Biochemist: The site on the bacterial toxin RelE mixes small alanines and greasy side chains with arginines, lysines and a few acids. How does a minibinder cover the nonpolar part while accommodating the charges around it?

Target: MNRNISISKSADRFLSRVPRKHAAQIAKKIVALLEDPRPEDSISMKGSVFFRVDSGEYRIVYRFDNSTVFVSVIGKRNDGDVYRKAKRVE

Starting binder: QAGLSKHENEALVLLQIFIRRPRIERNRARPGSAEYKDAARRFRIFQRLLARVRRDGPDAAFFAELEAAQ

Here is the predicted structure of the unmutated complex.
């Protein structure tokens, strides 16, 4: 079953600002979530519907249902504020 | 989207993601500038790749062209 992607305005803006090579690496990681939204490296974020995966120095915060993966926030892995930003974006 | 192979769906989603950056860059650039022309060129390349993938699916040349257009 093929899923669609929904990318938040925040994540879209972040992707437009990082080096093009890094944006491509992040995009490939996001695409992998369409086939398997819970890969072995995903982590459930306590108290929320969100999960996270890492692509190099970047962290992707997302949620999903049967039809769609919703990318909420993309940020640097060492940014402690990524989780809080994800909750604000919904 | 139902009925697409996993390979075809992957190509379509990559294109949907990659087309956004040159679209945004074109929209922010002053018409006629070098930045505008470069972004518009890349946007048109991604549009053509998207139409081709939808028509015929991705082939070996598709992924090489995608990388070159970035």
């Amino acid at each position: 079953m093929n899923r669609n992607i929904s990318i938040s305005k925040s994540a879209d803006r972040f992707l437009s600002r990082v080096p093009r090579k890094h944006a491509a690496q992040i995009a490939k990681k996001i695409v992998a979530l369409l086939e398997d939204p819970r890969p072995e490296d995903s982590i459930s974020m306590k108290g929320s519907v969100f999960f996270r995966v890492d692509s190099g120095e970047y962290r992707i915060v997302y949620r999903f249902d049967n039809s769609t993966v919703f990318v909420s926030v993309i940020g640097k892995r060492n940014d402690g504020d990524v989780y809080r930003k994800a909750k604000r974006v919904e | 989207q139902a009925g697409l192979s996993k390979h075809e769906n992957e190509a379509l989603v990559l294109l949907q993601i990659f087309i956004r950056r040159p679209r945004i860059e074109r929209n922010r650039a002053r018409p006629g500038s070098a930045e505008y022309k470069d972004a518009a060129r890349r946007f048109r390349i991604f549009q053509r790749l998207l139409a081709r993938v939808r028509r015929d699916g991705p082939d070996a040349a598709f992924f090489a062209e995608l990388e070159a257009a970035q």

Structural biologist: The starting design lays its first helix across the site. All the structures here are computed, as is every verdict on whether binding rises, falls or holds. Each variant is compared with the template, the best design so far.

Biochemist: What happens with N9H, Q16R and P22A, all in the binder's first helix?

Structural biologist: Together they are expected to help, and they become the template. Binder Asn9 touched target Asn2 and hydrogen-bonded to the Arg3 backbone; in a shifted pose, His9 rests on target Val31 and Leu34. Binder Gln16 only grazed target Ile5, whereas Arg16 packs against target Ile7, bonds to its backbone and forms a salt bridge with Asp12. Neither proline nor alanine at 22 holds a contact. No single mutation can take the credit.

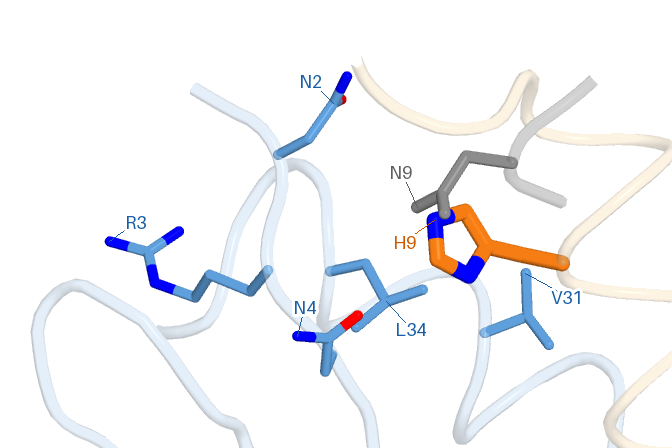
N9H with target Asn2, Arg3, Asn4, Val31 and Leu34; close-ups show the old side chain in gray, the new in orange and the target in blue. Each close-up shows one of several predicted models, with close polar atoms joined by dashes; the text goes by what most predictions agree on, which may be fewer bonds.

Biochemist: And R42A, in the second helix?

Structural biologist: It is expected to hurt badly, and the complex can no longer be modelled with confidence. Binder Arg42 has no lasting target contact in this template, so the contacts don't explain the loss.

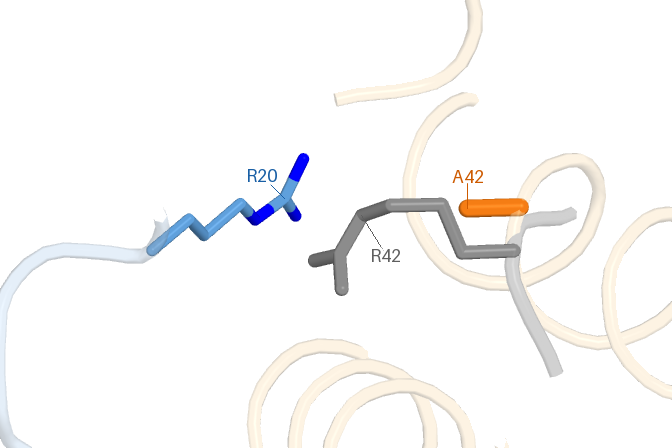
R42A with target Arg20.

Biochemist: What about R21N, in the first helix?

Structural biologist: That variant is expected to be a much weaker binder, with no reliable placement. Binder Arg21 hydrogen-bonds to the backbone of target Leu15, Ser16 and Val18. Asparagine can donate hydrogen bonds too, but is probably too short to reach.

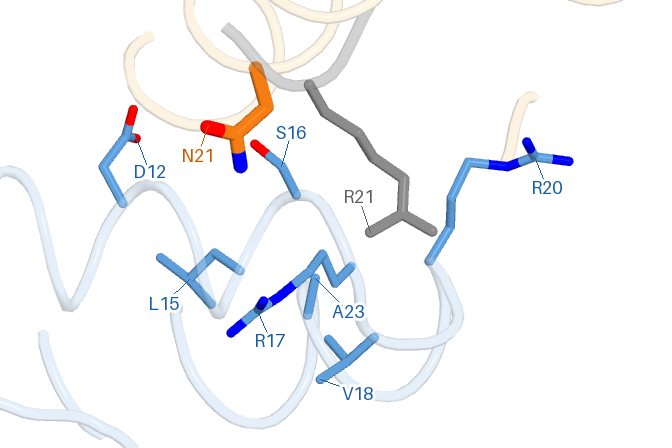
R21N with target Asp12, Leu15, Ser16, Arg17, Val18, Arg20 and Ala23.

Biochemist: How does I17M fare, a turn back along that helix?

Structural biologist: It is expected to hurt a great deal, leaving the pose uncertain. Binder Ile17 sits against target Leu15. Methionine is also hydrophobic, but longer and unbranched, so shape may matter here.

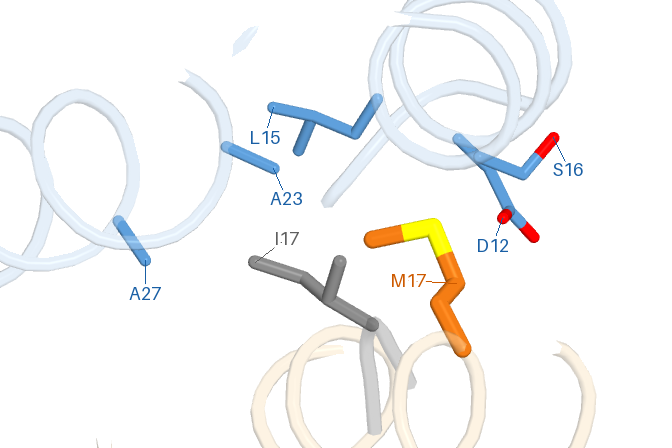
I17M with target Asp12, Leu15, Ser16, Ala23 and Ala27.

Biochemist: What does R16S do next door?

Structural biologist: It is expected to help greatly, and the template takes it up. Binder Ser16 gives up the arginine's contacts with target Ile7 and Asp12 and makes no steady ones itself. The pose shifts, however: binder Lys6 forms a salt bridge with target Glu35, and binder His9 trades target Leu34 for Asn2. Perhaps a small side chain lets the helix settle better overall.

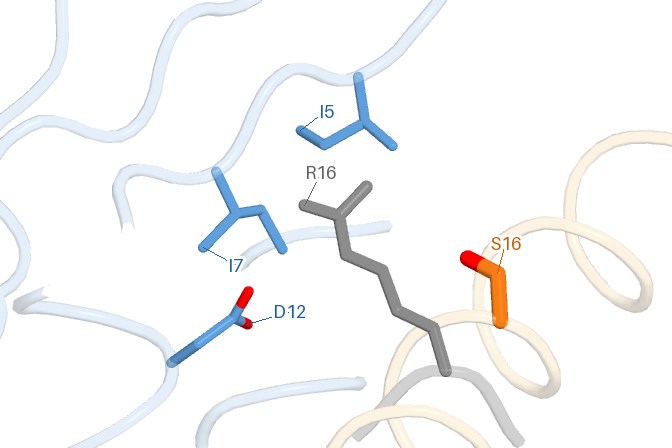
R16S with target Ile5, Ile7 and Asp12.

Biochemist: And L14V, in the same helix?

Structural biologist: Expect a much weaker binder. Binder Leu14 covers target Ala27 and Val31, while valine just brushes Val31, and binder Phe18 also loses target Ala27. Being a carbon shorter, valine probably leaves this nonpolar patch underfilled.

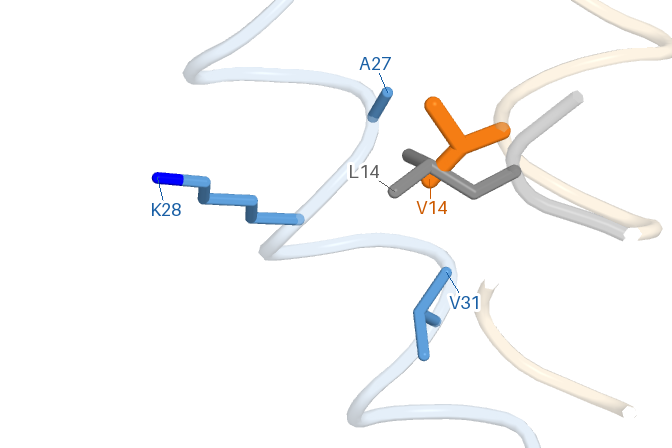
L14V with target Ala27, Lys28 and Val31.

Biochemist: Suppose the first helix takes K6Y, L14F and E25K together?

Structural biologist: The combination is expected to hurt severely, and no trustworthy pose emerges. Tyrosine cannot keep binder Lys6's salt bridge to target Glu35, phenylalanine may crowd target Ala27 and Val31, and binder position 25, which only skimmed target Ser16, reverses charge. Any of these could be responsible.

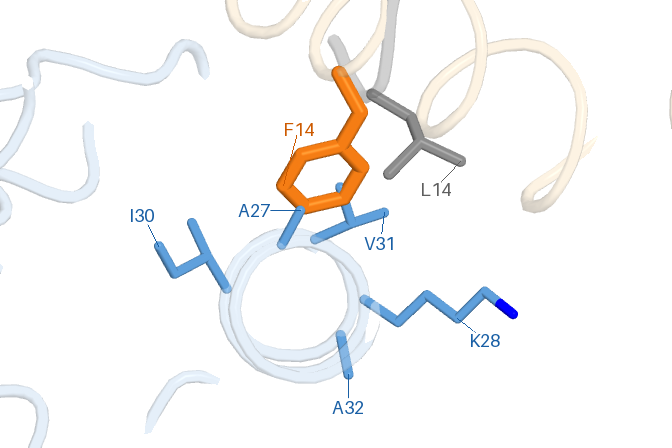
L14F, with the variant laid onto the earlier design's pose, beside target Ala27, Lys28, Ile30, Val31 and Ala32.

Biochemist: What of V13I, I17T and E25S, along that helix too?

Structural biologist: This is expected to be a far weaker binder. Binder Val13 nestled against target Ile5, Val31 and Leu34; in the shifted pose, Ile13 hardly reaches target Ile5 and Ile7. Binder Thr17 swaps the isoleucine's packing on target Ile7 and Ala27 for Leu15 and a hydrogen bond to Asp12, while binder Ser25 holds no contact. Lost nonpolar packing is a plausible cause, though the mutations can't be separated.

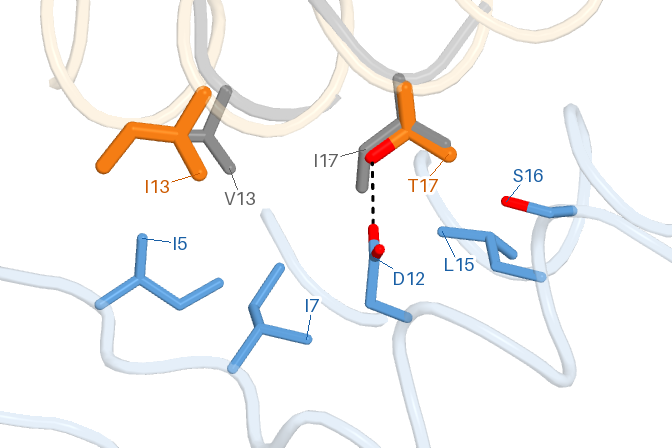
I17T and V13I, with the old binder laid onto the new pose, beside target Ile5, Ile7, Asp12, Leu15 and Ser16.

Biochemist: And Q70M, at the binder's C-terminus?

Structural biologist: That is expected to help, and it joins the template. Binder Gln70 leaned on target Arg20, whereas Met70 lies on target Ala24, plausibly a good partner for a nonpolar side chain. Binder Phe18 also picks up target Ala23, and binder Glu67 pairs with target Lys28.

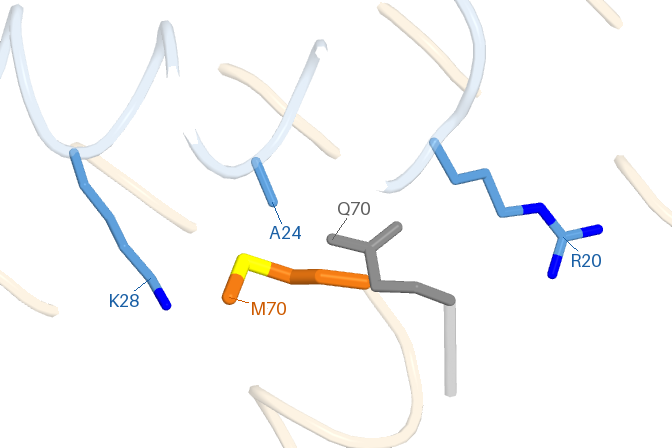
Q70M with target Arg20, Ala24 and Lys28.

Biochemist: What about S5K, in the loop before the first helix?

Structural biologist: It is expected to leave binding about the same, so the template stands. Binder Ser5 scarcely meets target Asn2, and lysine finds no steady partner, which suggests the position contributes little.

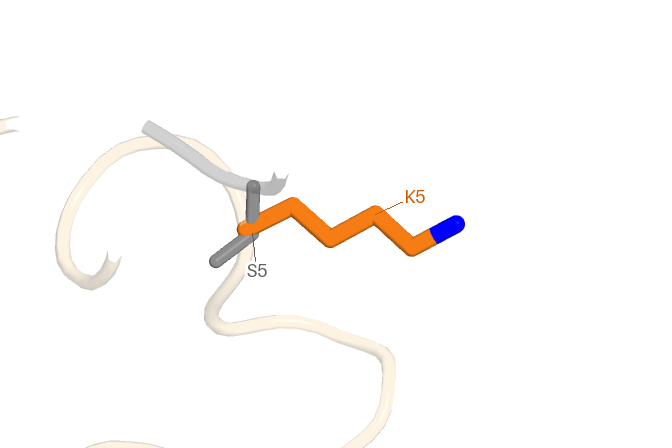
S5K, with no target residue close enough to be drawn.

Biochemist: How about I24M and R28Q in the first helix, with E67T in the third?

Structural biologist: They are expected to hurt heavily. Binder Ile24 packed against target Asp12 and Ser16, and binder Arg28 hydrogen-bonded to target Ser16 and lay along Arg17. The pose moves, and neither replacement keeps a contact. Binder Thr67 touches target Lys28 and Val31 but lacks the glutamate's salt bridge to Lys28. Which loss matters most is unresolved.

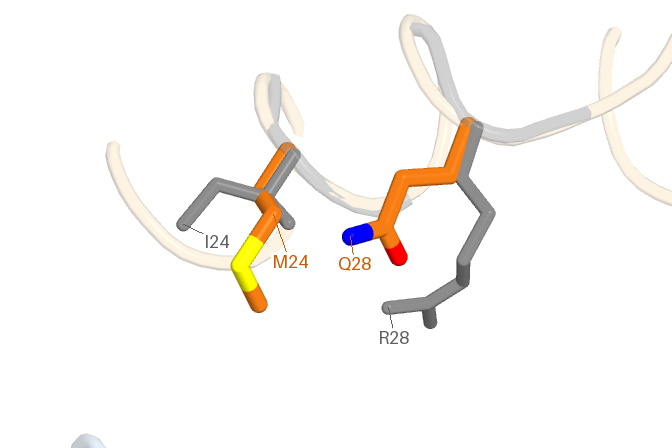
R28Q and I24M, with the old binder laid onto the new pose and no target residue close enough to be drawn.

Biochemist: And I17V on its own?

Structural biologist: The result is expected to be a much weaker binder. Binder Ile17 spans target Ile7 and Ala27; valine meets Leu15 instead, and binder Val13 loses target Ile5 and Leu34. Since methionine and the threonine-containing variant also fare poorly, the position seems to need isoleucine's particular size and branching.

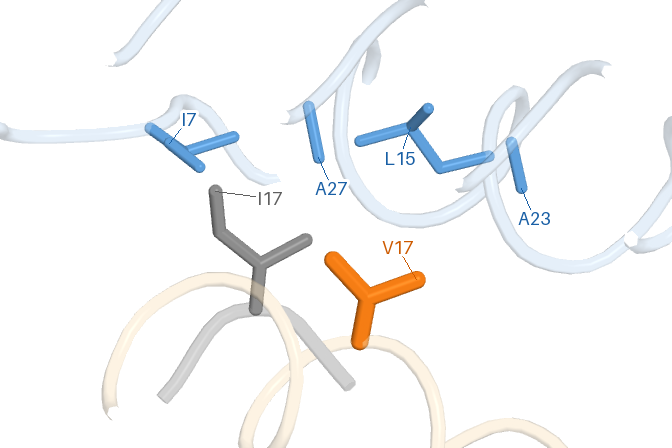
I17V with target Ile7, Leu15, Ala23 and Ala27.

Biochemist: What does E10W do, early in the first helix?

Structural biologist: It is expected to hurt sharply, with no dependable model of the complex. Binder Glu10 packs on target Val31 and sits near the like charge of target Glu35. Tryptophan removes that repulsion, but its rings may be too bulky.

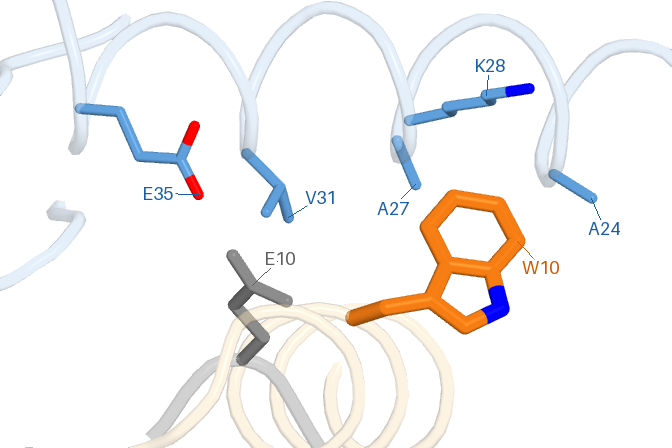
E10W with target Ala24, Ala27, Lys28, Val31 and Glu35.

Biochemist: And L14G, one turn further on?

Structural biologist: Here we expect a far weaker binder, whose position is left in doubt. Glycine has no side chain to replace binder Leu14 on target Ala27 and Val31, and it tends to destabilize helices. As with valine, lost coverage is a likely cause.

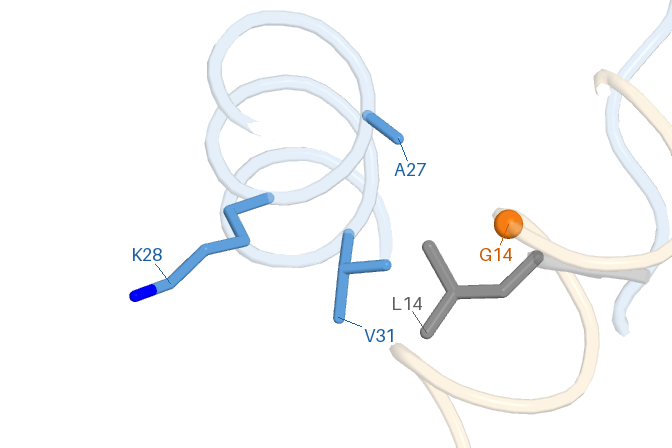
L14G with target Ala27, Lys28 and Val31.

Biochemist: What comes of R42D, in the second helix?

Structural biologist: This variant is expected to be a stronger binder and becomes the template. Binder Arg42 had come to lie against target Arg20, positive against positive; Asp42 forms a salt bridge with it. The backbone of binder Ala69 also bonds to that arginine, although binder Phe18 lets go of target Ala27. Alanine hurt in an earlier template, so the benefit probably comes from supplying an opposite charge rather than simply removing arginine.

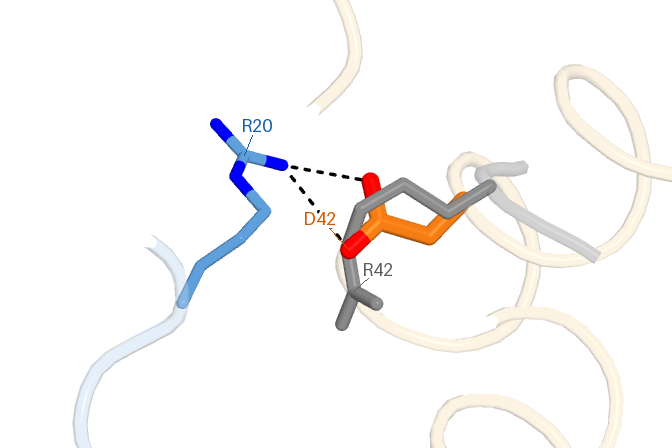
R42D with target Arg20.

Biochemist: What if H9S, L14Q and F18S go into the first helix?

Structural biologist: The set is expected to hurt greatly. The binder adopts a different pose, with its Ser9 bonding to target Asp12, where His9 had engaged target Asn2 and Arg3. Binder Leu14 covered target Ala27 and Val31, and binder Phe18 covered target Arg20, Ala23 and Ala24; their polar replacements hold nothing. Stripping that hydrophobic face probably matters, though no mutation is isolated.

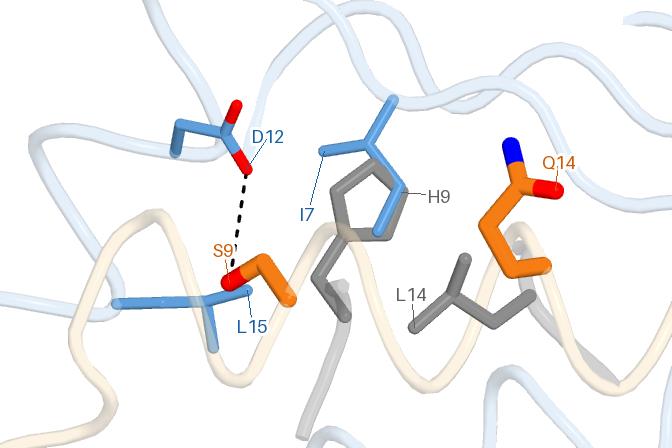
H9S and L14Q, with the old binder laid onto the new pose, beside target Ile7, Asp12 and Leu15.

Biochemist: And R21Y, in that same helix?

Structural biologist: It is expected to hurt, so the template is unchanged. Like the arginine, binder Tyr21 packs on target Leu15, Ser16, Arg20 and Ala23 and bonds to the Val18 backbone. But the hydrogen bond to the Leu15 backbone goes, and binder Glu25 loses target Ser16. Tyrosine seems to supply reach that asparagine lacks, without matching arginine's hydrogen bonding.

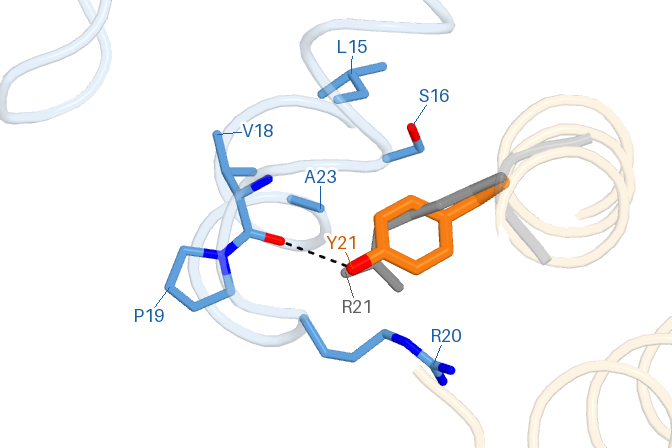
R21Y with target Leu15, Ser16, Val18, Pro19, Arg20 and Ala23.

Biochemist: Which design comes out best overall?

Structural biologist: The one carrying N9H, Q16S, P22A, R42D and Q70M. It is expected to be a much stronger binder than the start, and its interface is predicted with confidence.

Final binder: QAGLSKHEHEALVLLSIFIRRARIERNRARPGSAEYKDAARDFRIFQRLLARVRRDGPDAAFFAELEAAM

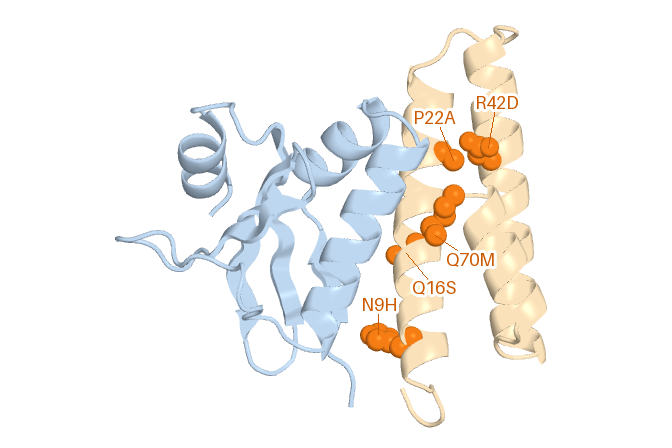
The whole final complex, with the target pale blue, the binder pale orange and the side chains that differ from the start as orange spheres.

Biochemist: So what does this target want from a binder?

Structural biologist: The predictions favor a closely fitted hydrophobic stripe on the binder's first helix: Val13 on target Ile5 and Val31, Leu14 on Ala27 and Val31, Ile17 on Ile7 and Ala27, and Phe18 on Arg20, Ala23 and Ala24. The evidence is clearest for 14 and 17, since 13 and 18 change only in combinations.

Around that stripe, they favor arginine at binder position 21 to hydrogen-bond to the target backbone, a small residue at 16, and aspartate at 42 facing target Arg20. Methionine at 70 is favored too, though its contact does not persist in the final model. That model also pairs binder Lys6 with target Glu35, binder Arg20 with target Asp12 and binder Glu67 with target Lys28, and sets binder Ile24 and Arg28 on target Ser16, but none of those is tested alone. The predictions argue against shrinking binder Leu14, reshaping Ile17, replacing Arg21, putting alanine at 42 or placing a bulky ring at 10.